User: The target is the translational regulator CsrA from Spirochaetota, and the binder is a 94-residue minibinder.
Target sequence: MLILSRKVNEKIMIGTDISISVIEIRGDQVKLGVEAPAAVKVYRQEVFDAIMRENRAAAESAPALPNLPLTKPEDPRGDKNHS
Starting binder, the first template: SREAAERAALAYLTYGILYGELEKAIEAASRVLSENGLDGEEFRRAARRIYRRAKNPLEFAEALLRYFRRNPDKFSEETIRRQERIVRILRENQ

A model of the two together, with the target as the first chain:
Amino acid sequence: MLILSRKVNEKIMIGTDISISVIEIRGDQVKLGVEAPAAVKVYRQEVFDAIMRENRAAAESAPALPNLPLTKPEDPRGDKNHS
Amino acid sequence: SREAAERAALAYLTYGILYGELEKAIEAASRVLSENGLDGEEFRRAARRIYRRAKNPLEFAEALLRYFRRNPDKFSEETIRRQERIVRILRENQ
């Protein structure tokens, strides 16, 4: 696990295309800015988890689904057919 | 079986929203609808139009909800309610 210290207005770079900036620190809240290509989707963890929970319930109730790229990918950008 | 196909189609689209794979998700949803006696080709054309016009995942989800509401003879109330929940959850990301 990599741990980095950043002051307000400093960034972390992830590759060449993604950055996380510390915009403001106030009490127990940190305001973060994320810059990323349009293909990289960014969600709050609770939003991501709620969507995944909702989707899992639907998939379990469905008939046998085709084996498609909707199986859990390792990369947030998806498979090689990600467009 | 029809309702199960709708649930599967929606599950593909929602996964596509999360992972940025909507083109593949639309194809998968269209196929499962067709395999279960629904007009998957009409859905594919409508969903692709929505995909091209939407600026972000929330706009796509909202437009998809409108499409379902305009086609109540093709999509069940359960499908509409499920999409409403997805839209509500996505709005929390703002």
Both the structures and the effects discussed here are computed, with each variant judged on its modelled interface with the target; nothing is measured. The first variant is E21M. E21 sits in the loop after the binder's helix 1 and only grazes the target's P69. What does swapping its charge for a greasy side chain do?

Reply: The predicted binding hardly moves, so the template stays as it is. M21 lies lightly against the target's P69 and L70, while K24 of the binder loses its contact with P69. The new side chain probably stays too far out at the edge to matter much.

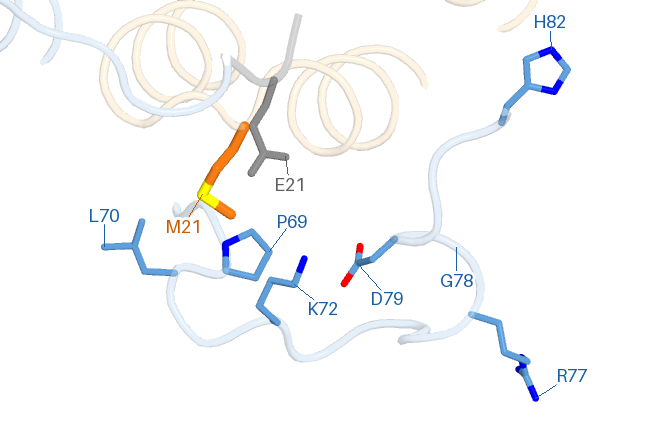
Close-up of E21M, with the old side chain in gray, the new one in orange and the target's P69, L70 and K72 among the residues in blue. These views use one predicted model apiece and draw its polar contacts as dashes; the description keeps to bonds found in a majority of the models.

User: Next is G20M+E23M. G20, in the same loop, lightly touches the target's A39 and K41; E23, at the start of helix 2, has no steady target contact. Do two methionines help?

Reply: This variant is a poorer predicted binder, and the template is kept. The model settles on no reliable position for either methionine. One possible reason is that a long side chain has no room where glycine had none, but the two substitutions came together, so neither can be blamed alone.

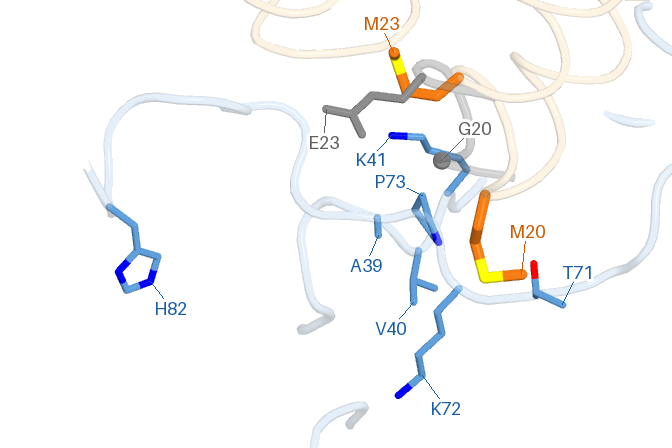
Close-up of G20M and E23M, with the target's A39, K41 and P73 among the residues drawn.

User: What about K24E? K24 is on helix 2 and rests against the target's P69.

Reply: Reversing that charge makes no real difference to predicted binding, and the template does not change. E24 has no steady contact with the target. The contact with P69 seems to contribute little, perhaps because proline offers a lysine no charge to pair with.

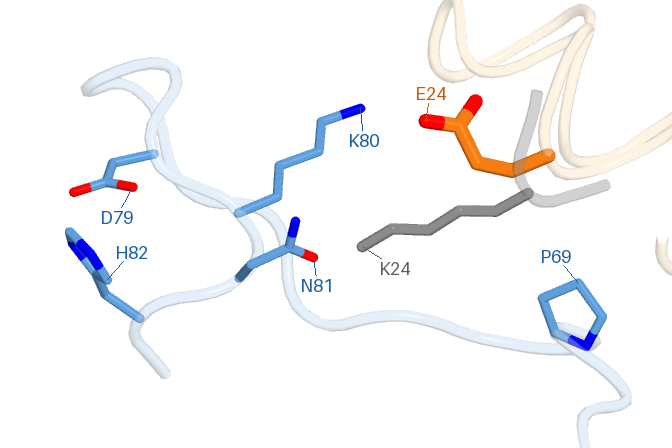
Close-up of K24E, with the target's P69, D79 and K80 among the residues drawn.

User: Now a triple variant, I17L+Y19F+R31A. On helix 1, the backbone of I17 hydrogen-bonds to the target's Y43, and Y19 brushes K41, F48 and M52. R31, on helix 2, has no steady contact.

Reply: The result is a predicted loss, so none of the three is carried forward. Yet L17 keeps the backbone hydrogen bond, and F19 now sits firmly against the target's F48. Elsewhere, Y12 loses P66 and K24 loses P69. The contacts don't account for the drop, and the variant can't say which substitution causes it.

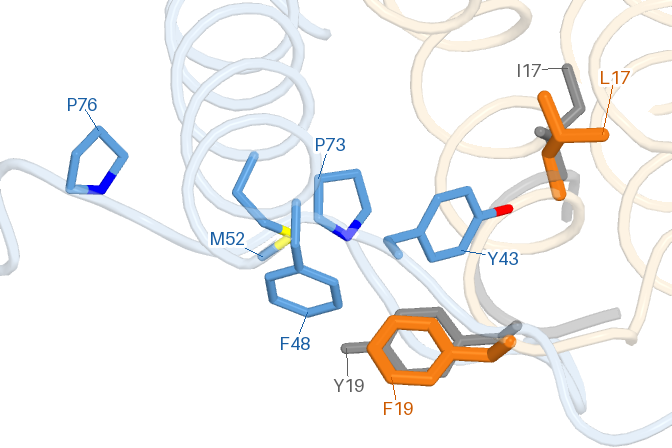
Close-up of Y19F and I17L, with the target's Y43, F48 and M52 among the residues drawn.

User: Consider I89M+N93E on helix 5. I89 packs against the target's V47, A50 and I51. The side chain of N93 hydrogen-bonds to the backbone of V42 and R44 and packs on Y43 and V47; its own backbone also bonds to R44.

Reply: Together they make a poorer predicted binder, and the template stands. Neither new side chain has a dependable modelled position. Glutamate is longer than asparagine and charged, so it may be unable to replace N93's hydrogen bonds, though I89M could share the blame.

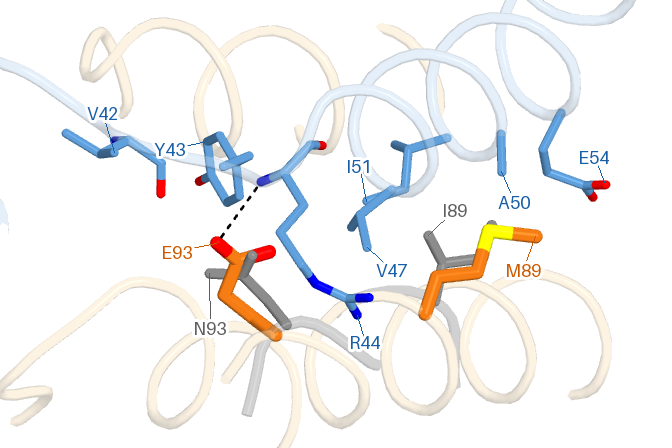
Close-up of N93E and I89M, with the target's V42, Y43, R44 and I51 among the residues drawn.

User: L90F is a single substitution nearby. L90 packs on the target's Y43 and I51. Does an aromatic ring do better there?

Reply: No: predicted binding gets worse, and L90 remains in the template. The model can't place F90 with confidence. A likely reason is size, since a rigid ring is bulkier than leucine and may not fit the same space.

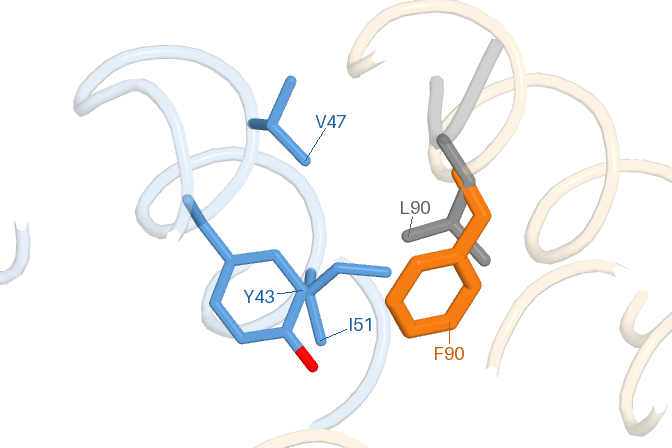
Close-up of L90F, with the target's Y43, V47 and I51 drawn.

User: On to A11I, on helix 1. A11's backbone hydrogen-bonds to the target's N55, but its small side chain has no listed packing. Does a larger one fit?

Reply: It does, and the variant is a better predicted binder. A11I is carried forward into the new template. I11 keeps the backbone hydrogen bond and packs on the target's N55, A58 and A59. The extra greasy surface probably suits those alanines, although the whole binder also shifts in the model, bringing R7 onto A58 and Y19 onto K72.

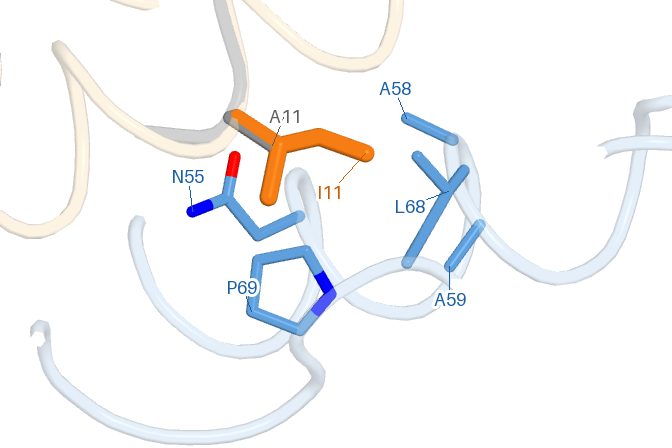
Close-up of A11I, with the old binder laid onto the new pose and the target's N55, A58 and A59 among the residues drawn.

User: With I11 in place, try I89L alone. I89 still packs on the target's V47, A50 and I51.

Reply: Predicted binding is about level, so the template keeps I89. L89 holds A50 and I51 but gives up V47, and I86 loses its contact with I51. Isoleucine and leucine are equally greasy and alike in size, which may be why the swap costs so little.

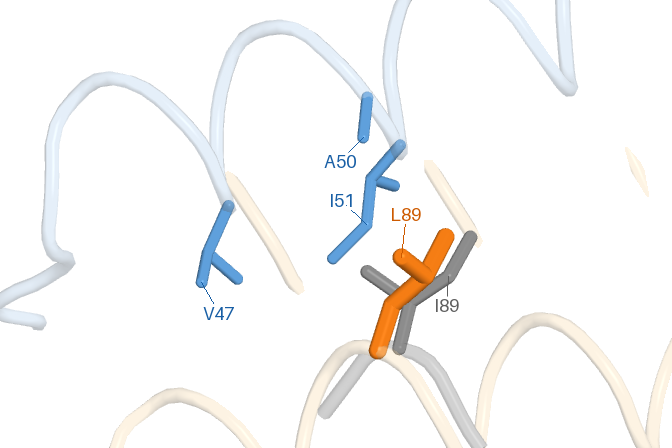
Close-up of I89L, with the target's V47, A50 and I51 drawn.

User: Then A8I+A25G. A8, on helix 1, packs on the target's L68; A25, on helix 2, has no steady target contact.

Reply: There is no clear predicted change, and neither substitution is kept. I8 reaches the target's L65 and P66 instead of L68, and Y15 loses a hydrogen bond to the backbone of L70. One greasy contact may simply be traded for others.

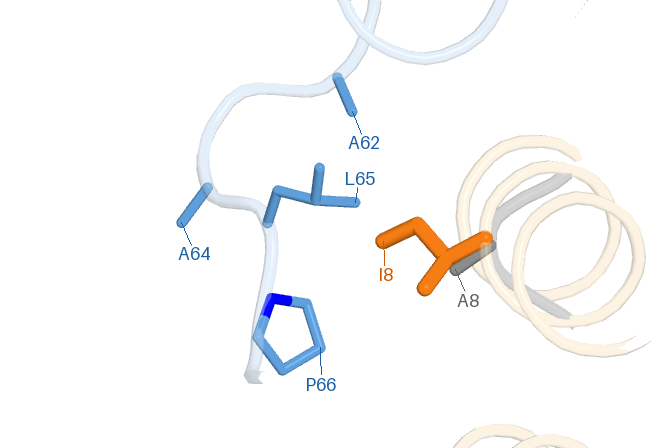
Close-up of A8I, with the old binder laid onto the new pose and the target's L65 and P66 among the residues drawn.

User: R49E flips a charge on helix 3, where R49 has no steady contact with the target. Does it register at all?

Reply: Barely; the variant and the template are predicted to bind about equally, and R49 stays. E49 touches nothing on the target either. Some contacts of Y15 with L70 and of Y19 with K72 disappear, without a visible cost. Distance from the target is the simplest explanation.

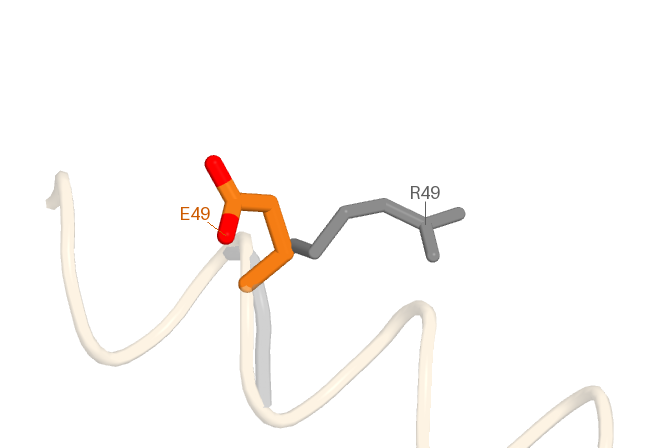
Close-up of R49E, with the old binder laid onto the new pose and no target residue near enough to be drawn.

User: The next variant is A25G+Q83T+E92R. A25 and Q83 have no steady target contact. E92, on helix 5, hydrogen-bonds to the target's R44 through its backbone.

Reply: This one is a predicted gain, and all three substitutions join the template. R92 keeps the backbone hydrogen bond, T14 gains a hydrogen bond to the target's N55, and I11's backbone loses its own. Replacing a negative charge with a positive one may suit the target's nearby E46, but no direct contact shows this, and the three effects can't be separated.

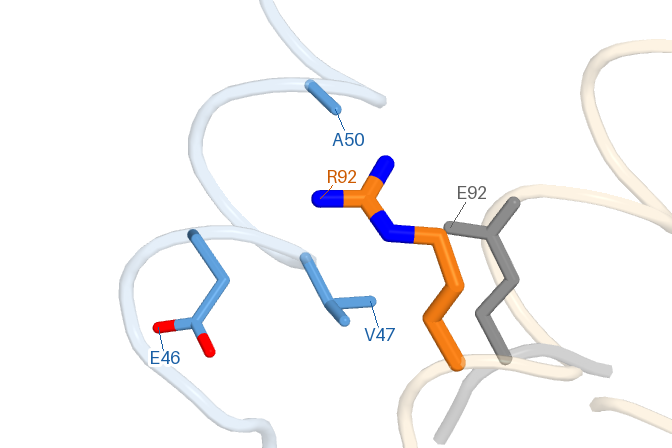
Close-up of E92R, with the target's E46, V47 and A50 drawn.

User: Y19F returns, this time alone. Y19 now packs on the target's F48 and P73, and the substitution removes only its hydroxyl.

Reply: The prediction stays roughly where it was, and so does the template. F19 keeps both contacts, and R82 picks up a hydrogen bond to the target's S61. The hydroxyl seems dispensable here, as the aromatic ring does the packing.

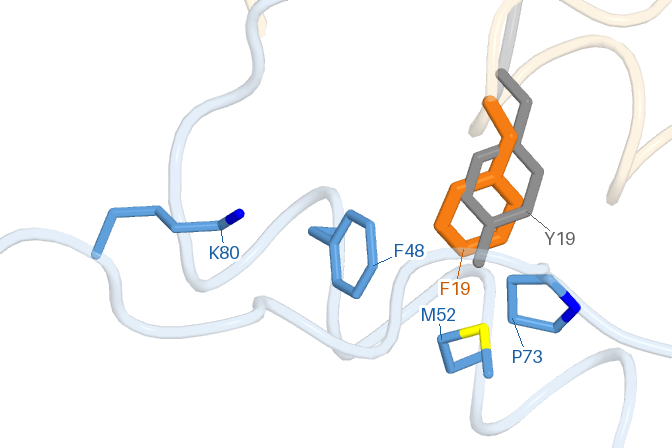
Close-up of Y19F, with the target's F48, M52 and P73 among the residues drawn.

User: P57F puts a large ring on helix 4, where P57 packs on the target's K41.

Reply: That is a poorer predicted binder, and P57 is retained. F57 still packs on K41, but Y19 loses both F48 and P73. The larger side chain may disturb its surroundings more than it adds.

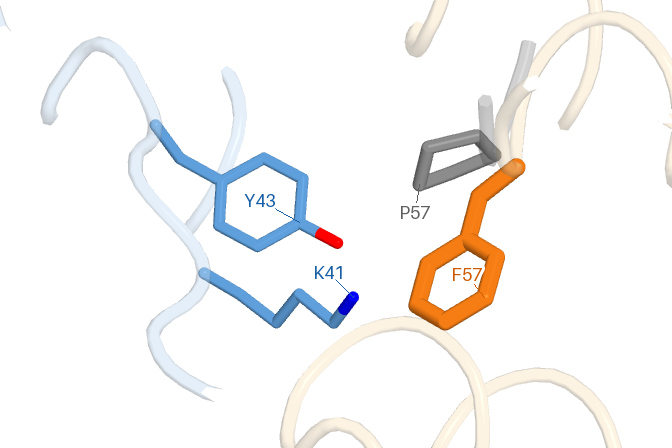
Close-up of P57F, with the target's K41 and Y43 drawn.

User: How about Y15L+Y19L+K74R? Y15 packs on the target's M52 and Y19 on F48 and P73, while K74, in a loop, has no steady contact.

Reply: Predicted binding is nearly unchanged, and the template keeps both tyrosines and K74. L15 still packs on M52, but L19 has no steady contact, and R74 has none either. Leucine is probably greasy enough for M52. A new contact between I86 and the target's E54 might offset what is lost at 19.

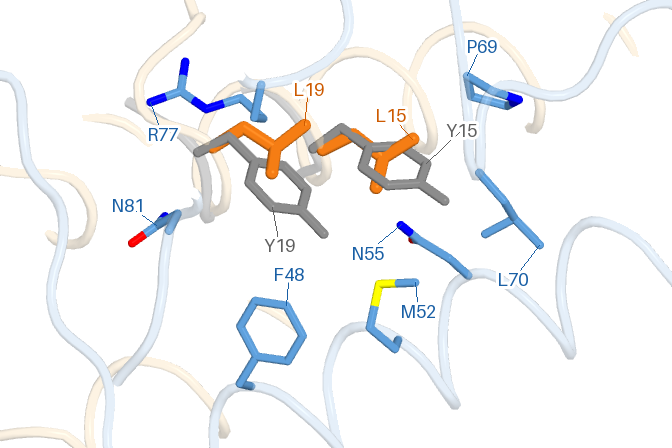
Close-up of Y15L and Y19L, with the target's F48, M52 and L70 among the residues drawn.

User: T14N+I89L comes next. T14 hydrogen-bonds to the target's N55, and I89 packs on V47, A50 and I51.

Reply: The pair is a better predicted binder, and both substitutions enter the template. N14 keeps the hydrogen bond to N55 and also packs on N55 and I51; L89 again holds A50 and I51. Asparagine's polar side chain probably suits N55. Since I89L alone was neutral in an earlier template, T14N is the likelier source of the gain, but this isn't isolated.

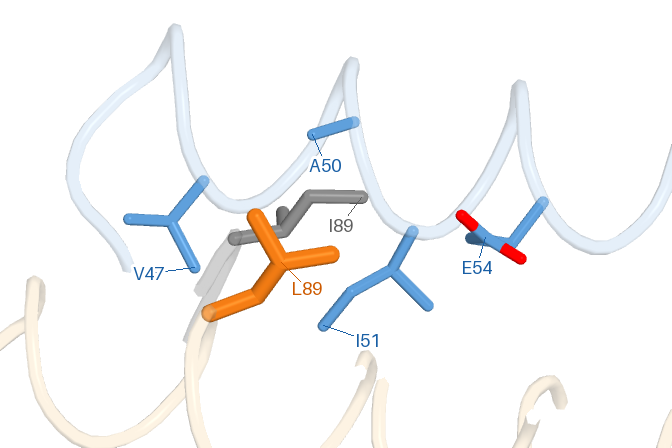
Close-up of I89L, with the target's V47, A50, I51 and E54 drawn.

User: Now N14D+K24G+L89I. N14 has the contacts just described, K24 has no steady contact, and L89 packs on A50 and I51.

Reply: Predicted binding falls sharply, and all three are dropped. D14 still packs on the target's I51 and N55 but has lost the hydrogen bond to N55, while I89 regains V47. The new negative charge at 14 may be part of the problem, though the variant doesn't isolate it.

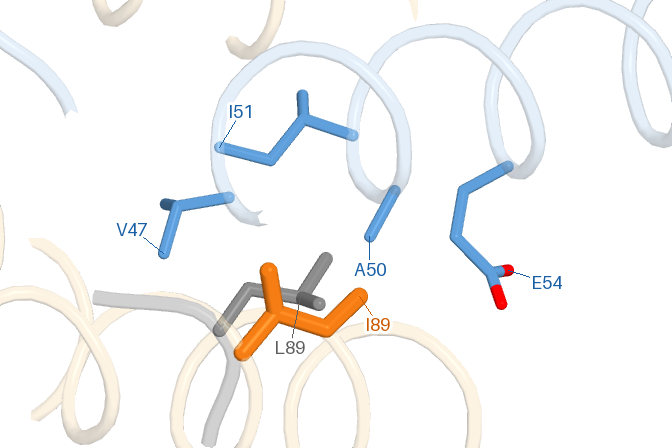
Close-up of L89I, with the target's V47, A50, I51 and E54 drawn.

User: And Y12H+L13E+L89I? Y12 just reaches the target's P73, L13 has no steady target contact, and L89 packs as before.

Reply: This is another large predicted loss, and the template is unchanged. H12 actually gains packing on the target's P66 and L68, and I89 regains V47, so the direct contacts don't explain it. L13 might instead be buried within the binder, where a charge would be unwelcome, but that is a guess about one of three substitutions.

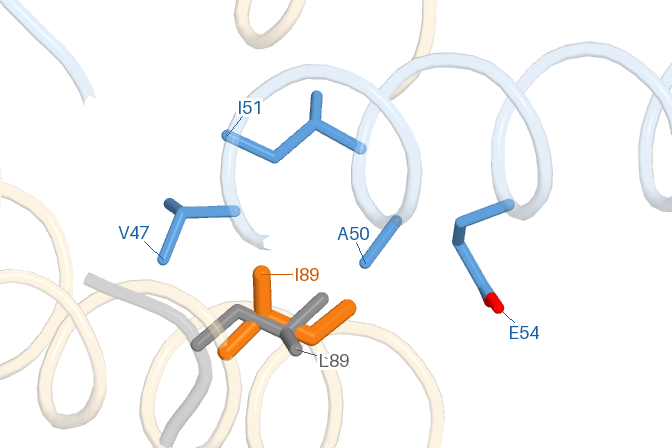
Close-up of L89I, with the target's V47, A50, I51 and E54 drawn.

User: Which design ends up best, and what does this target want from a binder?

Reply: The best is the template carrying A11I+T14N+A25G+Q83T+I89L+E92R, predicted to bind far better than the starting design.
Final binder: SREAAERAALIYLNYGILYGELEKGIEAASRVLSENGLDGEEFRRAARRIYRRAKNPLEFAEALLRYFRRNPDKFSEETIRRTERIVRLLRRNQ

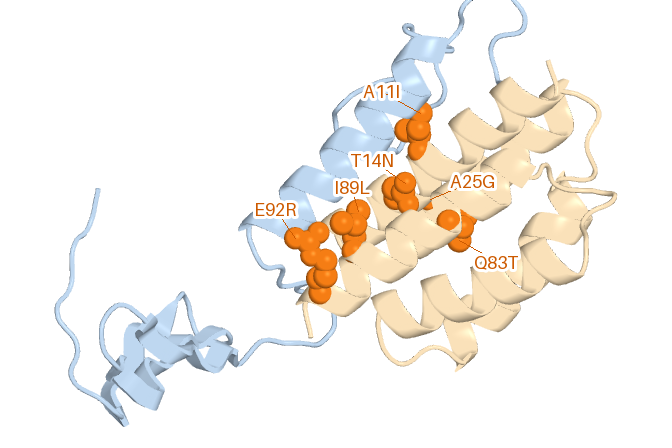
The whole final complex, with the target in pale blue, the binder in pale orange and the side chains that differ from the start as orange spheres.

The predictions favor greasy side chains of the right size against the target's helical surface. L18 and L90 cover Y43 and I51, with L18 also reaching F48 and M52. Position 90 favors leucine over phenylalanine. Position 89 accepts leucine or isoleucine in the one direct comparison, but the reverse swap appears in both sharp losses, so its effect in the final design is uncertain. At 11, isoleucine is clearly favored over alanine beside N55, A58 and A59.

Polar groups matter where they meet a partner. Asparagine at 14 looks well suited to N55, and aspartate there looks risky. N93 is worth keeping for its hydrogen bonds to the backbone of V42 and R44, although its only replacement was tested alongside I89M. R85 forms a salt bridge with E54 that no variant tests. Arginine at 92 is a reasonable choice, its benefit unproven on its own.

Position 19 tolerates losing its hydroxyl, and 21, 24 and 49 tolerated single substitutions, so they offer little leverage. What to avoid is bulk at 57 and 90, and probably methionines around 20 and 23. Be wary, too, of a charge at 13: a residue that doesn't touch the target can still matter.